The target is methylmalonyl-CoA mutase from Actinomycetes, and the sequence used here may cover just one domain of the enzyme.

Target sequence: MKSRFRCVLTTVESDSHIWNLVYLQMVIEEQGGEVRNLGACTPVEEVVRTVAEDRPDLLVVSSVNGDGSYGALEVLSALHERDLRVPCVVGGKLTTSVSAGDQARRELLAAGYTDVFLSDDAIANFVGFLNFGVAEGFASWKAQAAPLPPWADAAQAAEVS

The site centres on a target helix with aromatic and aliphatic side chains followed by glutamates, and extends to a mostly hydrophobic patch involving nearby strands. The binder is an 80-residue minibinder.

Starting binder sequence: MDYEKLSEDQREEVALLEAFLKLNGFDFEFFLEDGEIKVEIEGEEFPFDIAVLALRNFRDEELYKEARKFVRENEEYMSF

Backbone model:
Amino acid sequence: MKSRFRCVLTTVESDSHIWNLVYLQMVIEEQGGEVRNLGACTPVEEVVRTVAEDRPDLLVVSSVNGDGSYGALEVLSALHERDLRVPCVVGGKLTTSVSAGDQARRELLAAGYTDVFLSDDAIANFVGFLNFGVAEGFASWKAQAAPLPPWADAAQAAEVS
Amino acid sequence: MDYEKLSEDQREEVALLEAFLKLNGFDFEFFLEDGEIKVEIEGEEFPFDIAVLALRNFRDEELYKEARKFVRENEEYMSF
């Protein structure tokens, strides 16, 4: 059967959890994705080169070390330096607390990630994202905003309407 | 290999790969080289971090099926 989309799957630098990449590849393949798995400890330059060469529909970045926010930002920055505008998602254990996770999610979304999957429901939310992307295209996805301070609601409501 | 030099995360990853290789009847040996984990599998040396992917990427569909089964049986170690 022909694949529904093509995906590059990688970690941020210094991540050595190779079995999580096999697990994520299984999840993506079950949703119809063809996966180029770059493995653990992939240098940022290799990620960028692979995206430039393969032109995937989606880049998935996994991190389980708690330090992954910086690495994930570095990946996106390097892609943008080359004008590579692929839908990108990142997930895992990027921080060590819930409030730090909400802040990391806001920062990563503001930097241009299509979505960020950090909760106990990360895999279920990711599957929902993949299903949407297959039907509508990944670039059309609108991430749910993290809770905002009350004074920010007017700006968000104006944008939506 | 001197497991005392490995972090807890590294020990877990090595144990998972070792269990997988044993279940599938491979000859293997783990060792440290300049602080990096390496594994020799059936006479060929691999960096640890790509060993599972190298096995899969050598187009052994049956081995990939076993890797998928192994991951499902060990889901408590898996995350995004």

At the start, the binder's three helices lie against the target stretch from His17 to Glu30, and several binder side chains gather around target Trp19. The binder's last residue, Phe80, reaches the hydrophobic patch, which includes target Leu24, Val60, Val90, Phe117 and Phe126.

All structures and binding effects described here are computed estimates that only experiments could confirm. Each step changes the best design so far, called the parent, and is compared with it.

## Step 1: Arg59Lys

Arg59Lys, in a binder loop, is predicted to be damaging. Arg59 has no stable contact with the target, and lysine keeps its positive charge, yet the variant cannot be placed on the target with confidence. The contacts do not explain this result, and the starting design remains the parent.

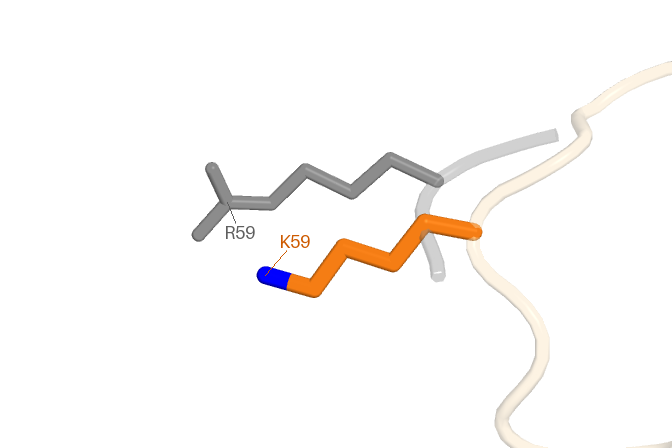
Binder change Arg59Lys, with the old side chain gray and the new one orange; target residues, blue in close-ups, are too distant to appear here. These views use one predicted model apiece and draw its polar contacts as dashes; the text follows the consensus of the predictions, so the two can differ.

## Step 2: Leu16Trp+Arg56Phe

With Leu16Trp+Arg56Phe, the modelled interaction gets much stronger. In the binder's first helix, Trp16 rests against target Trp19, as leucine did. In the second helix, Arg56 had a hydrogen bond to target Gln25. Phe56 bonds to that residue through its backbone and also lies against target Val22 and Met26.

Elsewhere, binder Glu13 gains packing and a backbone hydrogen bond with target Trp19, and binder Leu53 trades target Gly39 for Ile18. Binder Phe20 loses contact with target Trp19, and binder Val71 with target Val22. The new aromatic rings probably cover the nonpolar face of the target helix better, although neither change is tested alone. Both are carried forward.

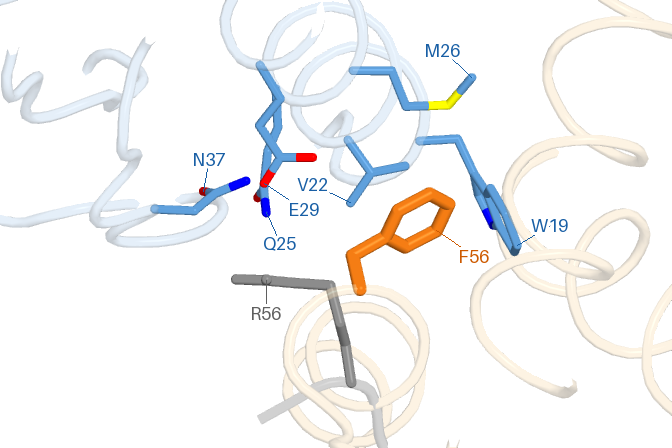
Binder change Arg56Phe, with target Trp19, Val22, Gln25, Met26, Glu29 and Asn37.

## Step 3: Asp49Asn

Asp49Asn, in the second helix, weakens the modelled interaction. Asp49 only brushes target Ile18 and Ala40, whereas the neutral asparagine sits against Ala40 and hydrogen-bonds to its backbone.

However, binder Glu13 and Leu17 lose contacts with target Trp19, even as binder Phe20 and Val71 regain their earlier ones. The rearrangement around Trp19 may cost more than the new bonds provide, so a local gain is best judged alongside the rest of the interface. The parent keeps Asp49.

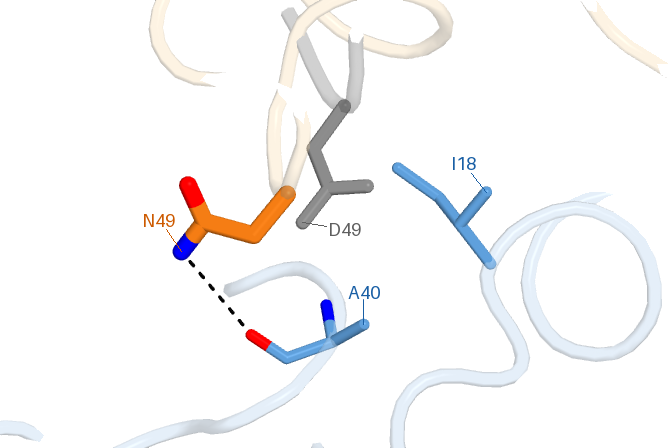
Binder change Asp49Asn beside target Ile18 and Ala40.

## Step 4: Ala54Leu

The change Ala54Leu is predicted to be damaging. Neither residue at this second-helix position makes lasting contact with the target. Even so, the backbone hydrogen bonds from binder Phe56 to target Gln25 and from binder Phe80 to target Asn20 disappear. The bulkier leucine may disturb the binder's own packing and affect the interface indirectly. Ala54 stays.

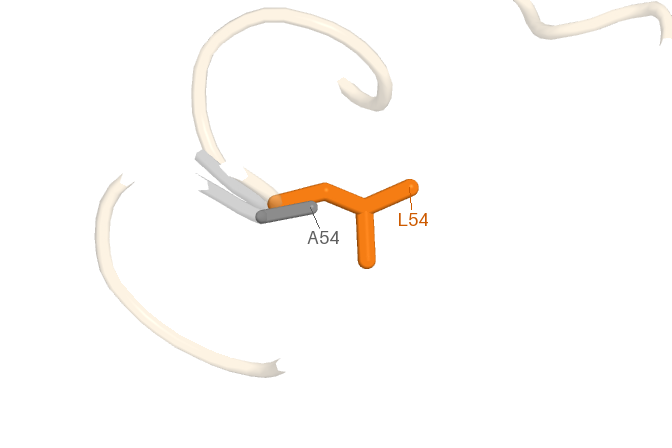
Binder change Ala54Leu, with no target residue near enough to show.

## Step 5: Val52Lys

The modelled interaction gets weaker with Val52Lys. From the second helix, valine touches both Ile18 and Trp19 of the target, while lysine keeps only Ile18. Binder Glu13 also loses its packing and hydrogen bonds with Trp19, and new contacts from binder Phe20, Tyr64 and Val71 apparently do not compensate. A compact nonpolar side chain seems to suit this hydrophobic spot better than a long, charged one. The change is dropped.

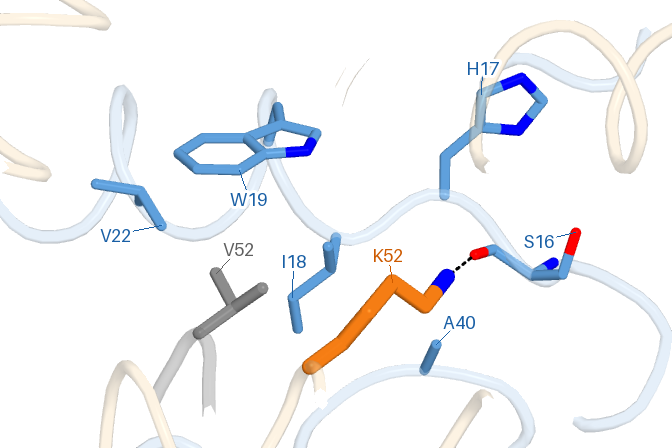
Binder change Val52Lys, with target Ser16, His17, Ile18, Trp19, Val22 and Ala40.

## Step 6: Leu55Asp

Leu55Asp, also in the second helix, is predicted to be damaging. Leucine just grazes target Trp19, and aspartate has no consistent target contact. The binder shifts on the target, bringing its Phe58 against target Val22 and its Tyr64 against target Gln25, while its Glu13 loses hold of Trp19. Leu55 may help seat the helix, a role for which a short, charged residue is poorly suited. The parent is unchanged.

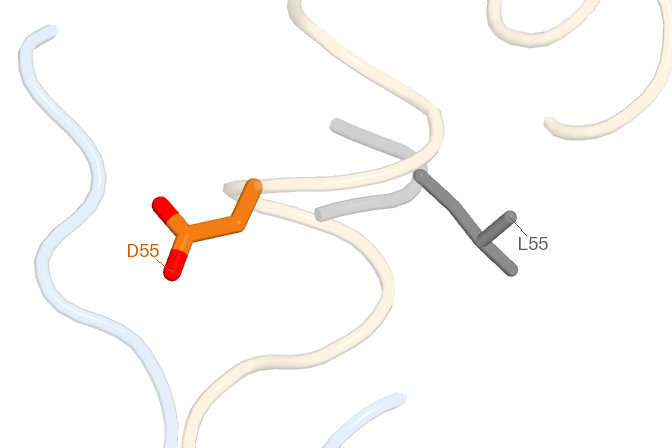
Binder change Leu55Asp, with the old binder superimposed on the new pose and no target residue within drawing range.

## Step 7: Glu13Thr+Tyr64Asn

Together, Glu13Thr+Tyr64Asn make the modelled interaction much weaker. In the parent's first helix, Glu13 lies against target His17 and Trp19 and hydrogen-bonds to the backbone of target Ile18 and Trp19. Tyr64, in the third helix, hydrogen-bonds to target Glu29.

The variant has no reliable predicted placement, so its contacts are unknown. Both replacements are shorter and may fail to reach those partners, but their effects cannot be separated. Neither is kept.

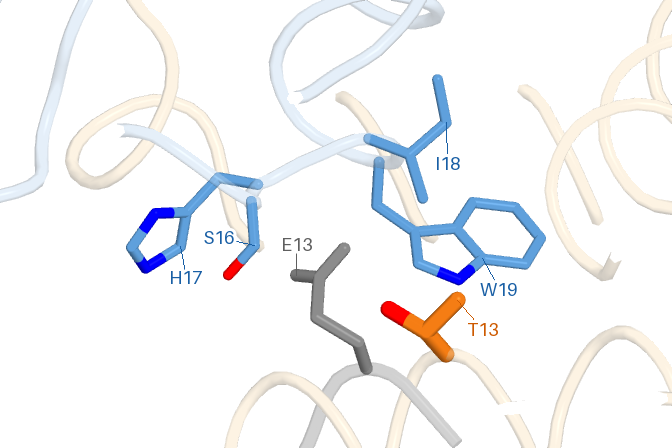
Binder change Glu13Thr, with the variant superimposed on the parent's pose beside target Ser16, His17, Ile18 and Trp19.

## Step 8: Val52Ala+Leu53Glu

Val52Ala+Leu53Glu is predicted to be severely damaging. In the parent, Val52 covers target Ile18 and Trp19, and its neighbour Leu53 meets target Ile18 and Asn37. Ala52 scarcely reaches Ile18, and Glu53 only skims target Leu38 and Gly39. Binder Glu13 and Leu17 lose contacts with Trp19 as well.

Shrinking one side chain and charging the next probably strips hydrophobic cover from Ile18, although the share of each change is unknown. The parent retains Val52 and Leu53.

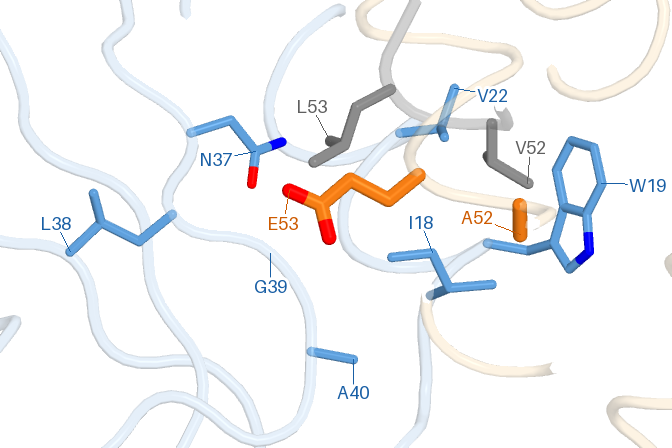
Binder changes Val52Ala+Leu53Glu, with target Ile18, Trp19, Val22 and the stretch from Asn37 to Ala40.

## Step 9: Glu13Arg

Glu13Arg greatly weakens the modelled interaction. The parent's glutamate bonds to the backbone of target Ile18 and Trp19, while the arginine variant finds no dependable binding arrangement. These target residues begin a helix, where exposed backbone NH groups typically favor a negatively charged hydrogen-bond acceptor. Arginine is a positively charged donor, which plausibly makes it a poor match. Glu13 stays.

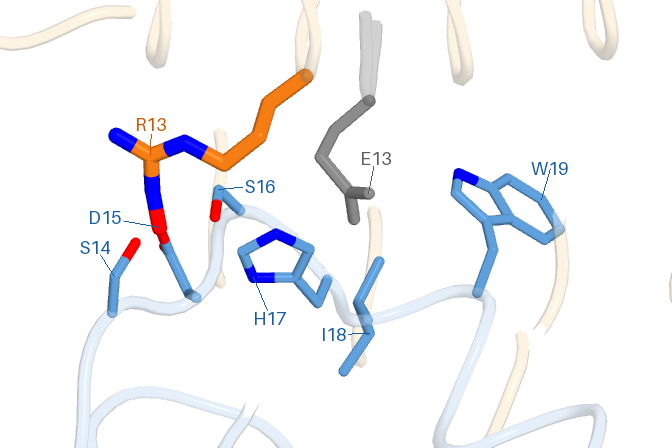
Binder change Glu13Arg beside the target stretch from Ser14 to Trp19.

## Step 10: Asp49Gln+Phe70Tyr

The pair Asp49Gln+Phe70Tyr is predicted to be highly damaging. Gln49 exchanges aspartate's glancing contacts with target Ile18 and Ala40 for packing against target Cys41. In the third helix, Tyr70 touches target Trp19 as phenylalanine did, but brings an extra hydroxyl group.

Binder Ser79 gains a hydrogen bond to target Asn20, while binder Glu13 loses its hydrogen bonds to Trp19 and binder Leu17 loses its packing there. The losses resemble those with Asp49Asn, suggesting a role for position 49, though tyrosine may contribute too. Both changes are discarded.

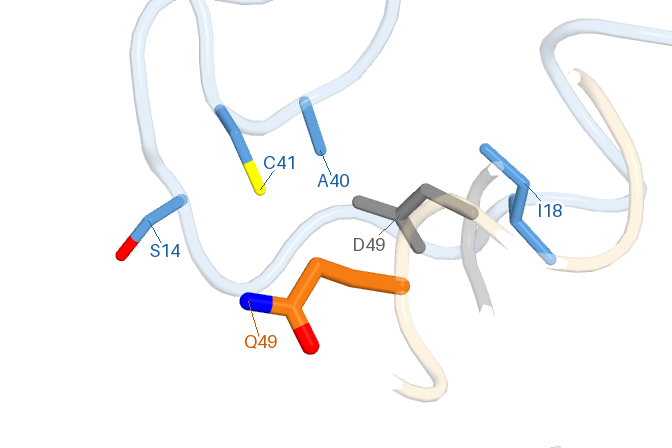
Binder change Asp49Gln, with target Ser14, Ile18, Ala40 and Cys41.

## Step 11: Arg59Lys

Arg59Lys, now made on the parent carrying Trp16 and Phe56, is predicted to be advantageous. Neither loop residue keeps up a contact with the target, so the interface offers no explanation. The same change was predicted to be damaging in the starting design, which suggests that its effect depends on the surrounding sequence. Lys59 joins the parent.

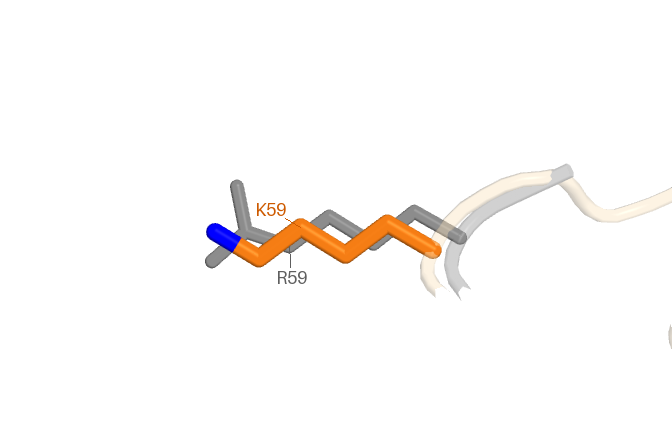
Binder change Arg59Lys, with no target residue close enough to draw.

## Step 12: Glu13Phe

With Glu13Phe, the modelled interaction gets far weaker. The variant cannot be positioned reliably, and a phenyl ring has no way to reproduce glutamate's hydrogen bonds to the backbone of target Ile18 and Trp19. Taken with the arginine result and the pair containing threonine, this suggests that position 13 needs a well-placed acceptor more than bulk, despite the aromatic target residues nearby. The parent keeps Glu13.

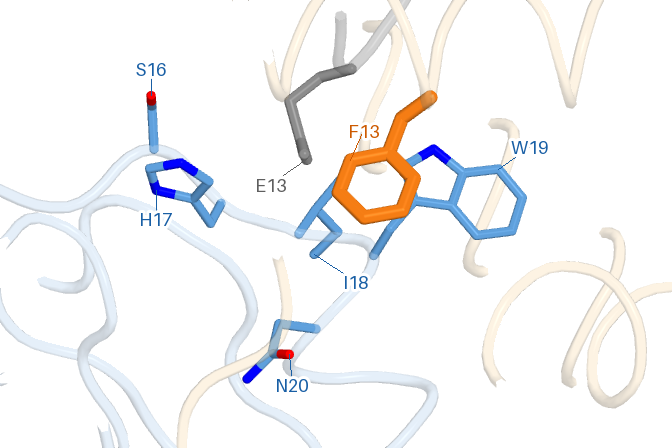
Binder change Glu13Phe, with the variant overlaid on the parent's pose beside target Ser16 through Asn20.

## Step 13: Met78Phe

Met78Phe, in the binder's C-terminal loop, strengthens the modelled interaction. Methionine lies against target Trp19 and Tyr23. Phenylalanine keeps both contacts and also reaches target Asn20. A broad, rigid ring probably fits this aromatic surface better than flexible methionine, and has less freedom of motion to give up on binding. Phe78 is carried forward.

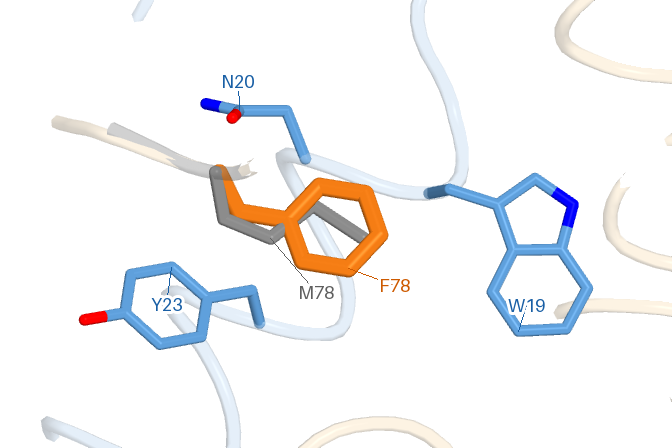
Binder change Met78Phe, with target Trp19, Asn20 and Tyr23.

## Step 14: Phe78Ala+Ser79Met

Phe78Ala+Ser79Met is predicted to be very damaging. Ala78 still touches target Tyr23 but no longer reaches Trp19 or Asn20. Met79 keeps serine's backbone hydrogen bond to Asn20 and adds contact with target Val64, while binder Phe80 loses its own backbone bond to Asn20. Removing the ring is a likely cause, consistent with the previous step, but a cost from methionine cannot be excluded. Neither change is kept.

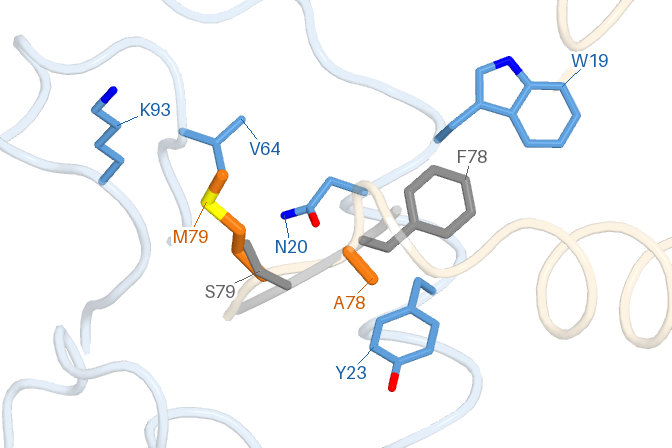
Binder changes Phe78Ala+Ser79Met, with target Trp19, Asn20, Tyr23, Val64 and Lys93.

## Step 15: Glu76Pro

Glu76Pro makes the modelled interaction weaker. This position, late in the third helix, has no persistent target contact with either residue, although neighbouring binder Glu75 gains a hydrogen bond to target Tyr23. The contacts do not account for the loss. Proline lacks a backbone NH and may distort the helix end that leads into the binder's tail. Glu76 stays.

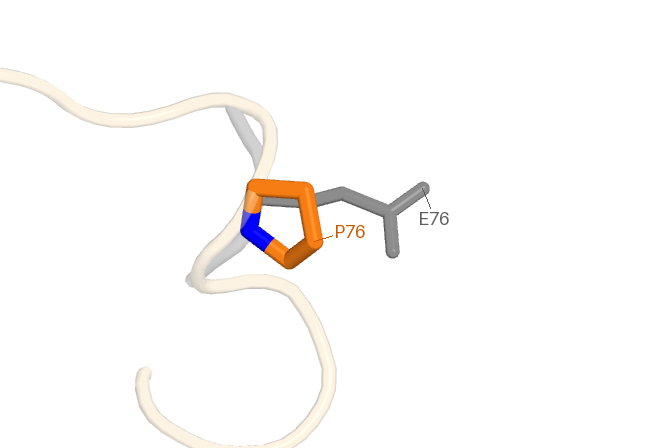
Binder change Glu76Pro, with no target residue near enough to appear.

## The final design and what the target favors

The best design overall carries Leu16Trp+Arg56Phe+Arg59Lys+Met78Phe. Its modelled interaction is much stronger than that of the starting design, and its interface is predicted with confidence.

Final binder sequence: MDYEKLSEDQREEVAWLEAFLKLNGFDFEFFLEDGEIKVEIEGEEFPFDIAVLALFNFKDEELYKEARKFVRENEEYFSF

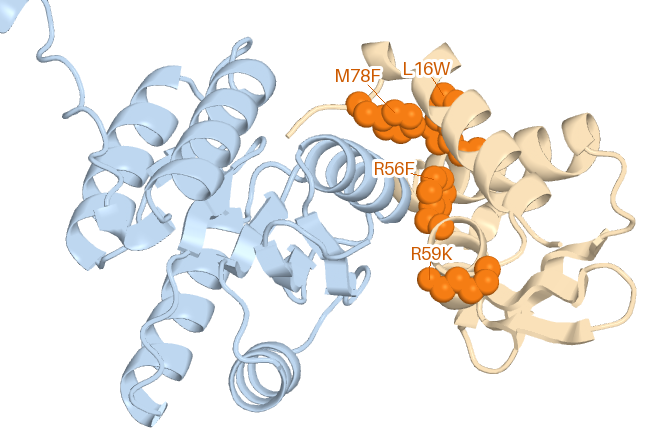
The final complex, with the target pale blue, the binder pale orange and the side chains that differ from the start shown as orange spheres.

The predictions favor broad hydrophobic cover of the target helix. Aromatic residues at binder positions 16, 56 and 78 surround target Trp19, with Phe56 extending to target Val22 and Met26 and Phe78 to target Asn20 and Tyr23. The support for Trp16 and Phe56 applies to them as a pair. Nonpolar binder Val52 and Leu53 cover target Ile18, and binder Glu13 supplies an acceptor for the backbone at the start of the target helix.

The final model also places binder Phe80 in the hydrophobic patch, bonds binder Tyr64 to target Glu29, and pairs binder Arg68 and Arg72 with target Glu30 in salt bridges. None of these binder residues is tested on its own.

The predictions disfavor a positive or aromatic residue at binder position 13, charge at 52 or 55, and an amide in place of Asp49, as well as paired changes that remove nonpolar surface at 52 and 53 or at 78. Away from the contact surface, they favor lysine at 59 in the improved design, a small residue at 54 and no proline at 76.